# Binding the exposed strands of a streptococcal PqqD family protein

How do you grip a strand surface where greasy side chains sit beside backbone groups that need hydrogen-bond partners? That is the problem this PqqD family protein from Streptococcus poses for an 89-residue minibinder. Every structure and binding outcome here is computed, and none is measured.

Our target: MKIKSGYMLNKLGNQFVVVAIGDRSKEFQGMIKLNESASFLWKRLEEEMKQDQLVAALQAEYELSEEVARRDVEAFLAILSQQGILAE

Our starting binder: GEKERIEKLMEDFVKALEEILKKKGIIYEINEGYDKENEEYIILVFLIKDPDDLSDLAAFYVVVNEYKDDEKKLDELLEKFEKFLEKFQ

Computed backbone of the complex, before any changes:
């Protein structure tokens, strides 16, 4: 799974915002707020990744149990899927 | 070439936009982007009312390449930006 082209991650103070650019901005005009851990997952998903790889990366970066990391990755991916942002 | 001309426009545009924002005391963030599919350069200007609460975040979007052949390019950009700022305040 991978983020579709045409999205840009922007750091604004202590938070992150994703906006669409180019032709994508005609389909999506909102802003998606991401916290630090979600921005970490976003950056990984700019390349092709499997869910287990995201879980492992989140575990290593934030010293989380597999169960907590998997729950957080699943929640994050669900939001991106609902917004139509994932290329699958 | 055309790339260097577009990059110069980006520099000029960012400088002019920042001057207005600083003069008005607006908290802002300007990011430069690149649209690979259309090979176009983008400027995003975020206006921030509260750095701890992004609920009122506003963004101004510029496709720099659209101004490459316009003799009054900066004036047109600034007119659009002033109208955008009226909505933010």
């Amino acid at each position: 799974m991978k983020i579709k082209s045409g999205y840009m991650l922007n750091k604004l103070g202590n938070q992150f915002v994703v906006v669409a650019i180019g032709d994508r901005s005609k389909e999506f005009q909102g802003m998606i707020k991401l916290n630090e851990s979600a921005s970490f997952l976003w950056k990984r998903l700019e390349e092709e990744m499997k869910q287990d790889q995201l879980v492992a990366a989140l575990q290593a970066e934030y010293e989380l149990s597999e169960e907590v990391a998997r729950r957080d990755v699943e929640a994050f991916l669900a939001i991106l899927s609902q917004q139509g942002i994932l290329a699958e | 070439g055309e790339k260097e001309r577009i990059e110069k426009l980006m520099e000029d545009f960012v400088k002019a936009l920042e001057e207005i924002l600083k003069k008005k005391g607006i908290i802002y963030e300007i990011n430069e982007g690149y649209d690979k599919e259309n090979e176009e350069y983008i400027i995003l200007v975020f206006l921030i009312k509260d750095p701890d609460d992004l609920s009122d975040l506003a963004a101004f979007y510029v496709v720099v390449n659209e101004y490459k052949d316009d003799e009054k390019k900066l004036d047109e950009l600034l007119e659009k930006f002033e109208k955008f700022l009226e909505k933010f305040q």

Mutations always refer to the binder. Each mutant is built from, and compared with, the best design so far.

## 1. E29Q, L57F, K87G

Binder E29 rests on target L12, L57 on target L12, V17 and M31, and K87 makes no lasting contact. Predicted binding drops sharply. No reliable complex emerges, so we cannot tell which mutation is responsible.

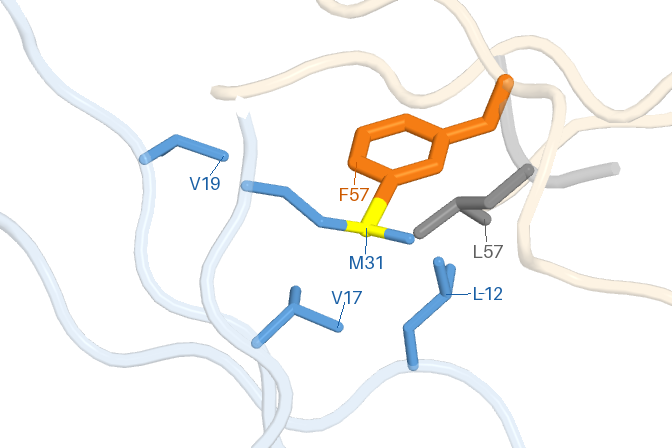
L57F near target L12, V17, V19 and M31, with the old side chain gray, the new one orange and target residues blue. These views use one predicted model apiece and draw its polar contacts as dashes; only those that persist from model to model count as bonds in the text.

## 2. E29R, L57F

We change the same two neighbors of target L12, now with arginine at 29. This mutant is expected to attach far less firmly. Its placement is again uncertain. Both mutants share L57F, so perhaps the ring crowds a space that fits leucine.

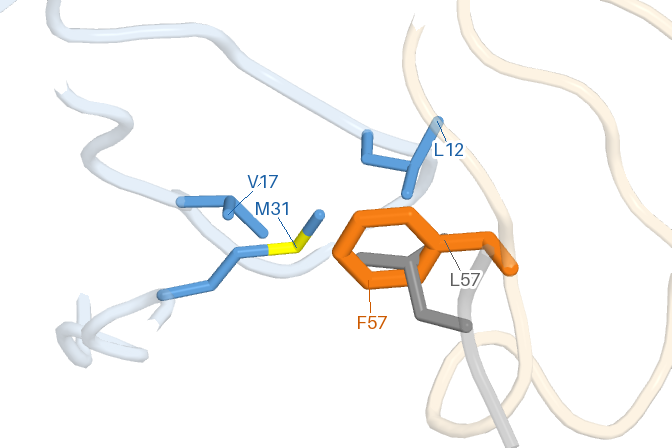
L57F near target L12, V17 and M31.

## 3. E29Q, Y61H

Binder E29 touches target L12, while Y61 lies against target I21 and hydrogen-bonds to the G22 backbone. The predicted effect on affinity is beneficial, and we keep both mutations. H61 preserves the tyrosine's contacts, and Q29 adds a hydrogen bond to the target K11 backbone. That may help: an amide can donate where a carboxylate cannot.

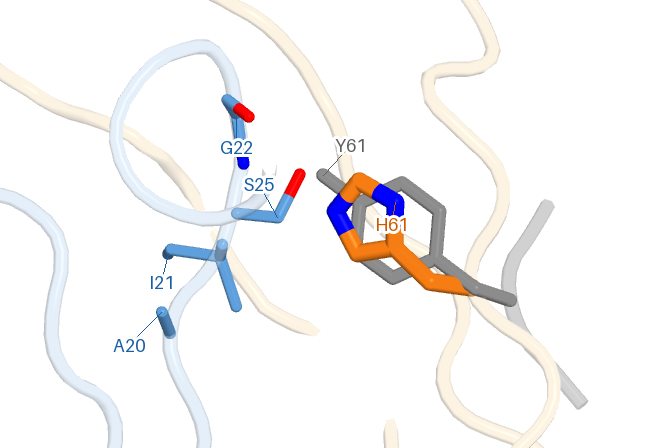
Y61H beside target A20, I21, G22 and S25.

## 4. I42D, S55H, A58V

Binder I42 leans on target I21, while S55 and A58 graze target K33 and M31, respectively. Modelled binding falls. D42 hydrogen-bonds to the target G22 backbone, but binder L44 and H61 lose I21. A charge here may disturb the greasy packing.

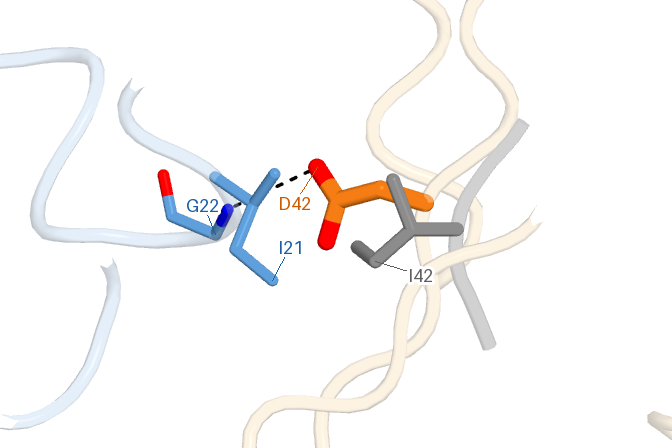
I42D beside target I21 and G22.

## 5. L44F, A59V

Binder L44 covers target M8, V19 and I21, and A59 only brushes target M31. The mutant is predicted to hold more firmly, so both mutations stay. F44 also reaches target N10, and V59 settles against V19 and M31. The larger side chains probably fill spare room.

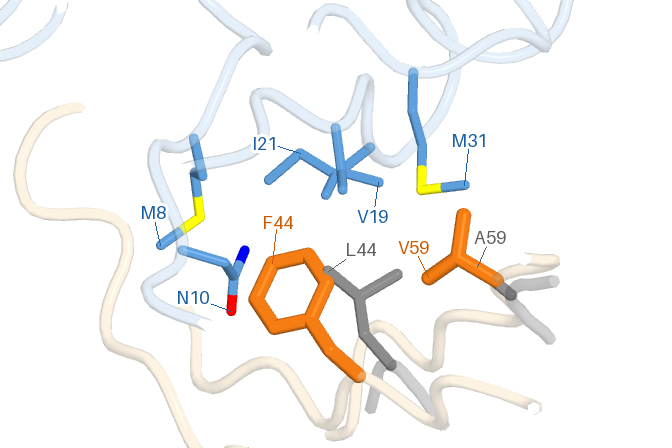
L44F and A59V against target M8, N10, V19, I21 and M31.

## 6. E37W, F44Y, L57V, A58V

Binder E37 forms a salt bridge with target K2 and a hydrogen bond with S5. F44 covers the target patch around M8, L57 meets L12 and M31, and A58 grazes M31. The expected effect on affinity is detrimental. Y44 and V57 keep their partners, while W37 trades polar bonds for packing on target S5 and E46, one possible cost.

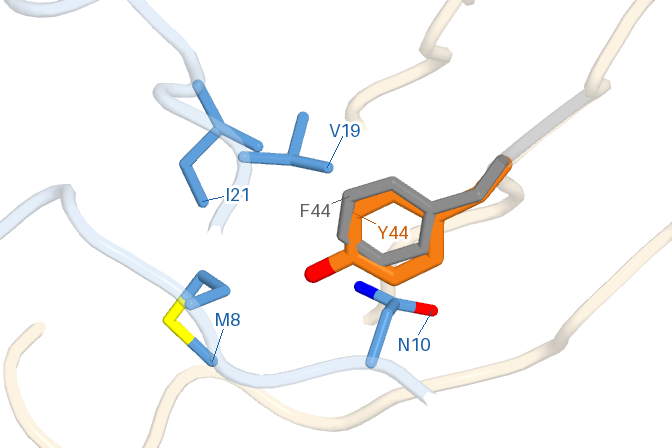
F44Y over target M8, N10, V19 and I21.

## 7. D35F, E37L, L57F, H61L

Binder D35 and H61 touch target I21, H61 also bonds to G22, E37 engages K2 and S5, and L57 meets L12 and M31. Computed binding falls steeply. No dependable pose remains. L57F recurs, but losing the hydrogen-bonding groups could also matter.

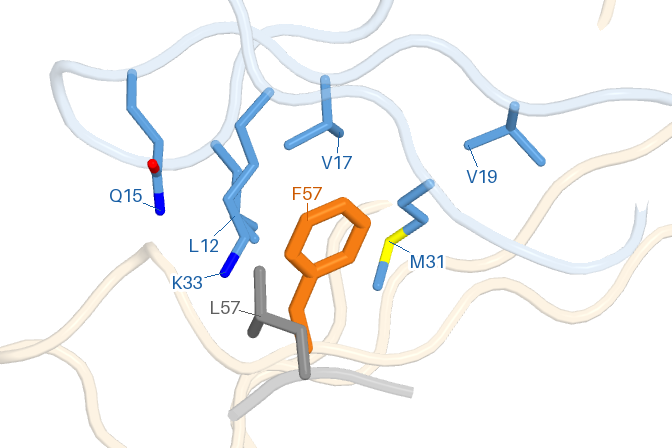
L57F laid onto the earlier pose, near target L12, V17, V19 and M31.

## 8. I42M, F44Q, S55E, H61T

Binder I42, F44 and H61 surround target I21, and the S55 backbone bonds to target K33. We expect this mutant to attach much less firmly. Its position is unresolved. Replacing the ring at 44 with a polar amide may leave greasy surface poorly covered.

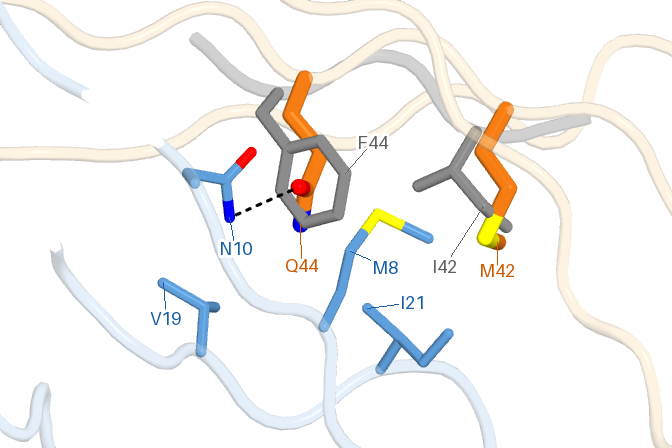
F44Q and I42M near target M8, N10, V19 and I21.

## 9. D35Q, F44M

Binder D35 touches target I21, and F44 spans target M8, N10, V19 and I21. The predicted effect is strongly detrimental. Q35 gains a hydrogen bond to the target Y7 backbone, but M44 misses N10, and the binder loses bonds to K11 and S5. Flexible methionine may support this interface less well than a flat ring.

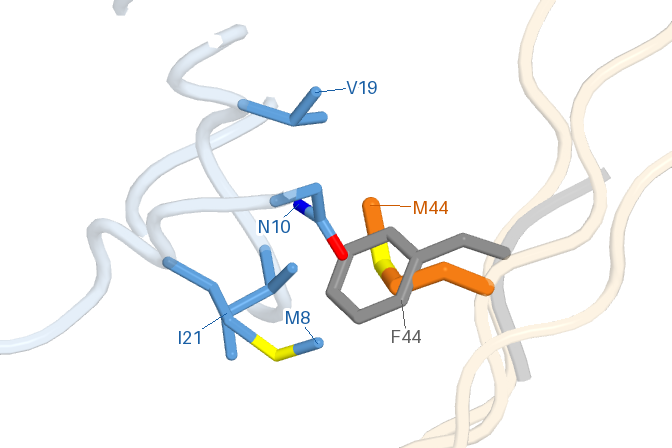
F44M over target M8, N10, V19 and I21.

## 10. G33Q, I42V, L85V

Binder G33 scarcely reaches target M8, I42 sits on target M8 and I21, and L85 has no stable contact. Predicted binding rises, and we carry all three forward. V42 keeps its partners. Q33 lies along target M8 and hydrogen-bonds to N10 and the L9 backbone, making it the likeliest contributor.

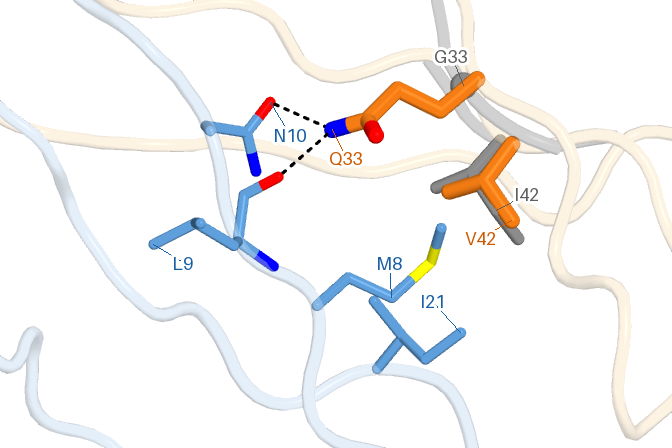
I42V and G33Q beside target M8, L9, N10 and I21.

## 11. I26V, D35Y, Y41F, D52N

Binder D35 now rests on target M8, while the other three have no steady partner. The mutant is expected to attach more firmly and becomes the best design so far. Y35 covers target G6, M8 and I21 and hydrogen-bonds to the G6 backbone. Tyrosine plausibly serves both the greasy and the polar surface.

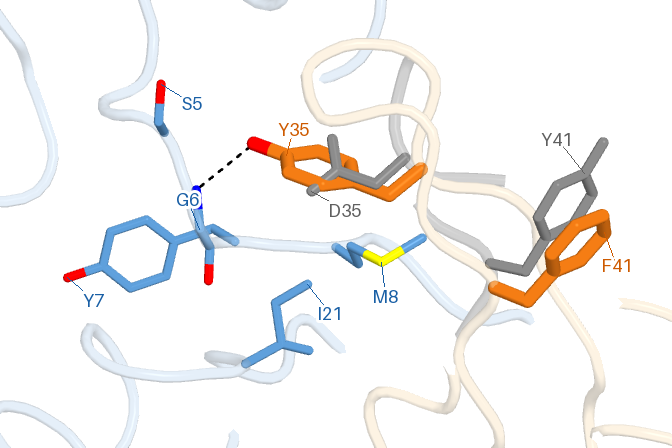
D35Y and Y41F, with target S5, G6, Y7, M8 and I21.

## 12. N31K, V42I, F46K, S55M

Binder N31 bonds to target N10 and K11, V42 touches M8 and I21, and S55 grazes K33. F46 spans target N10, L12, V17, V19 and M31. The modelled effect on affinity is severely detrimental. No convincing complex forms, possibly because lysine at 46 would bury a charge among hydrophobic residues.

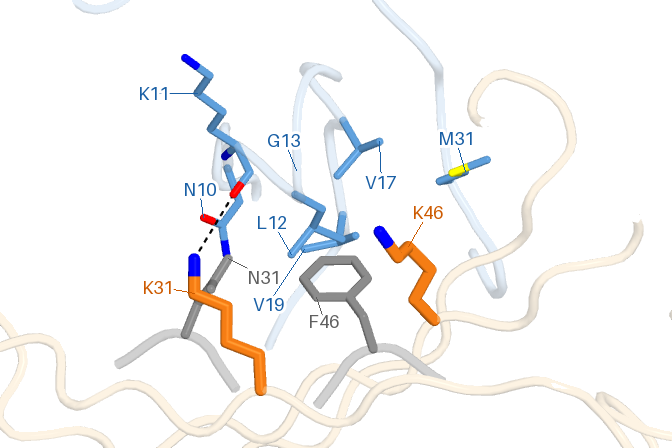
F46K and N31K near target N10, K11, L12, V17, V19 and M31.

## 13. Q33E, F46A, L57R, E66K

Binder Q33 bonds to target L9 and N10, F46 and L57 share target L12 and M31, and E66 has no regular contact. Predicted binding plummets. Without a trustworthy pose, we can only infer that removing a ring and adding charges spoils the fit.

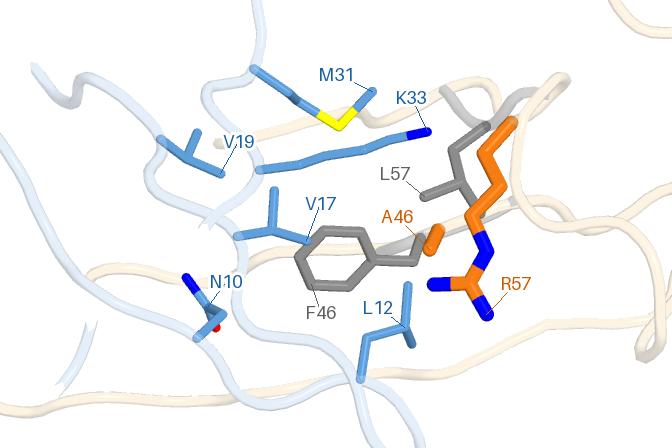
L57R and F46A laid onto the earlier pose, near target L12, V17, V19 and M31.

## 14. F44Y, A58V

Binder F44 covers target M8, N10, V19 and I21, while A58 skims M31. The mutant is predicted to attach far less firmly. No pose is secure. Burying a hydroxyl may be costly, but mutant 6 held its pose with both mutations, and F44Y never appears without A58V, so the cause stays open.

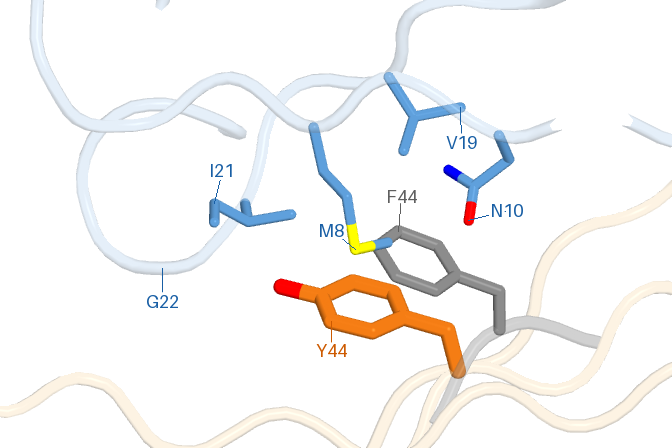
F44Y near target M8, N10, V19, I21 and G22.

## 15. E37V, F46W

Binder E37 bonds to target S5, and F46 covers the target patch around V17. Essentially no effect on affinity is expected, and we keep neither mutation. V37 gives up its bond, while W46 retains the packing and hydrogen-bonds to target N10. Either both are tolerated or they offset each other.

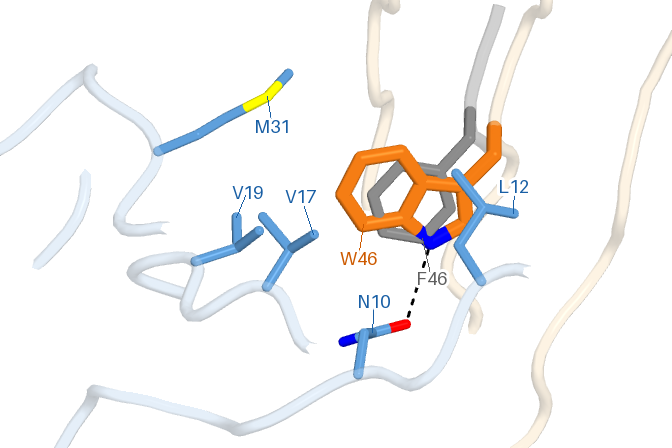
F46W against target N10, L12, V17, V19 and M31.

## 16. E37D, L54N

Binder E37 bonds to target S5, while L54 touches target L12 and Q15 and bonds through its backbone to K33. Modelled binding drops sharply. The complex is poorly defined. Since the previous mutant managed without E37, losing leucine's greasy contact seems the likelier cause.

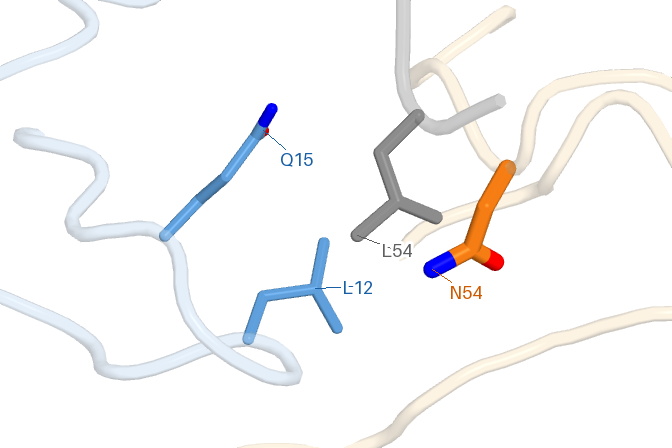
L54N laid onto the earlier pose, near target L12 and Q15.

## 17. Y35H, A58S, V59A

Binder Y35 reaches target G6, M8 and I21, A58 brushes M31, and V59 presses on V19 and M31. We expect a less firm attachment. H35 loses target G6, and A59 and S58 hardly touch their neighbors. The shorter side chains at 35 and 59 probably leave gaps.

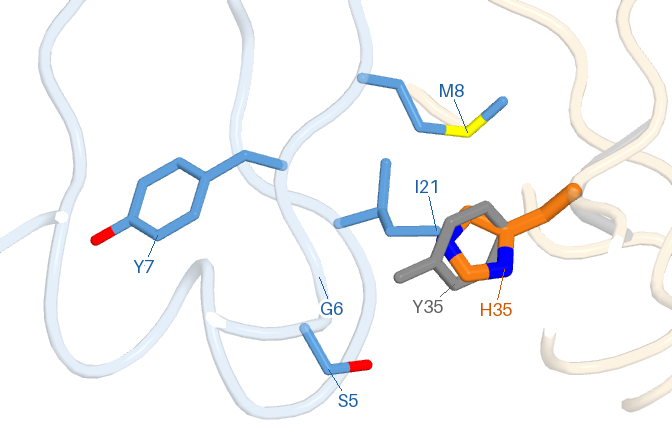
Y35H beside target S5, G6, Y7, M8 and I21.

## 18. Y35F, I48R

Binder Y35 bonds to the target G6 backbone, and I48 lightly touches target L12. The predicted effect is detrimental. F35 keeps the packing without the hydrogen bond, suggesting that the hydroxyl matters. However, binder L54 also loses target L12, so R48 may share the blame.

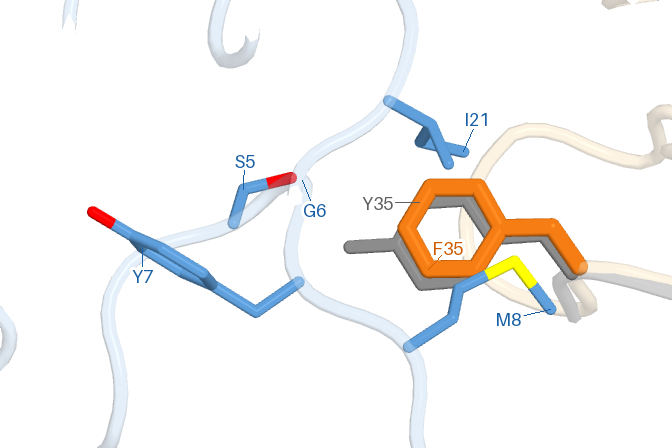
Y35F beside target S5, G6, Y7, M8 and I21.

## 19. Q29E, H61Y

Binder Q29 and H61 bond to the target backbone at K11 and G22, respectively. With their starting residues restored, predicted binding falls heavily. No reliable pose survives. This supports the pair from mutant 3 without separating their contributions.

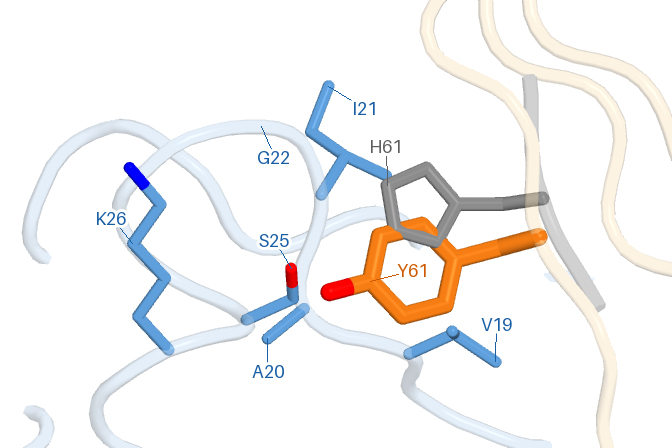
H61Y laid onto the earlier pose, near target V19, A20, I21, G22, S25 and K26.

## What this target wants

The best design is mutant 11, which also carries the mutations from mutants 3, 5 and 10. It is predicted to bind far better than the start, with a confidently modelled interface.

Its sequence: GEKERIEKLMEDFVKALEEILKKKGVIYQINEQYYKENEEFVIFVFLIKDPNDLSDLAVFHVVVNEYKDDEKKLDELLEKFEKFVEKFQ

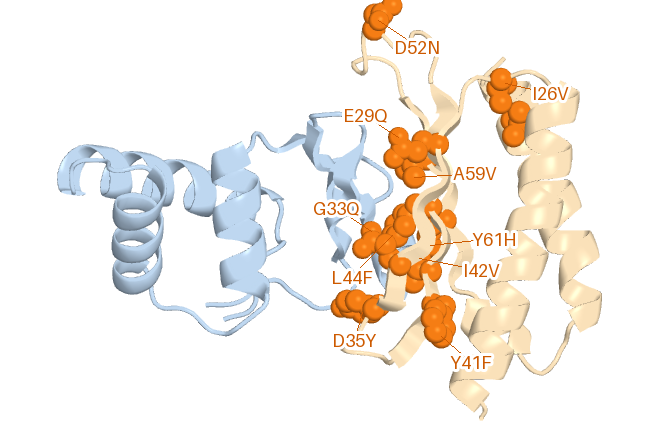
The final complex, with the target pale blue, the binder pale orange and side chains that differ from the start as orange spheres.

The predictions favor a hydrophobic center. Binder F44 and F46, flanked by V42, L54, L57 and V59, cover target M8, L12, V17, V19, I21 and M31. Tryptophan also appears acceptable at 46.

Alongside that center, they favor neutral hydrogen-bonding side chains. Binder Q29, N31 and Q33 follow the target strand from L9 to K11, while Y35 and H61 combine packing with bonds to the backbone at target G6 and G22. The bond from binder E37 to target S5 looks more negotiable.

They disfavor charges or polar amides in the greasy center, smaller side chains at 44, 46 and 59, phenylalanine at 57, and possibly tyrosine at 44 or valine at 58. Because mutations always come in groups here, each preference remains an inference.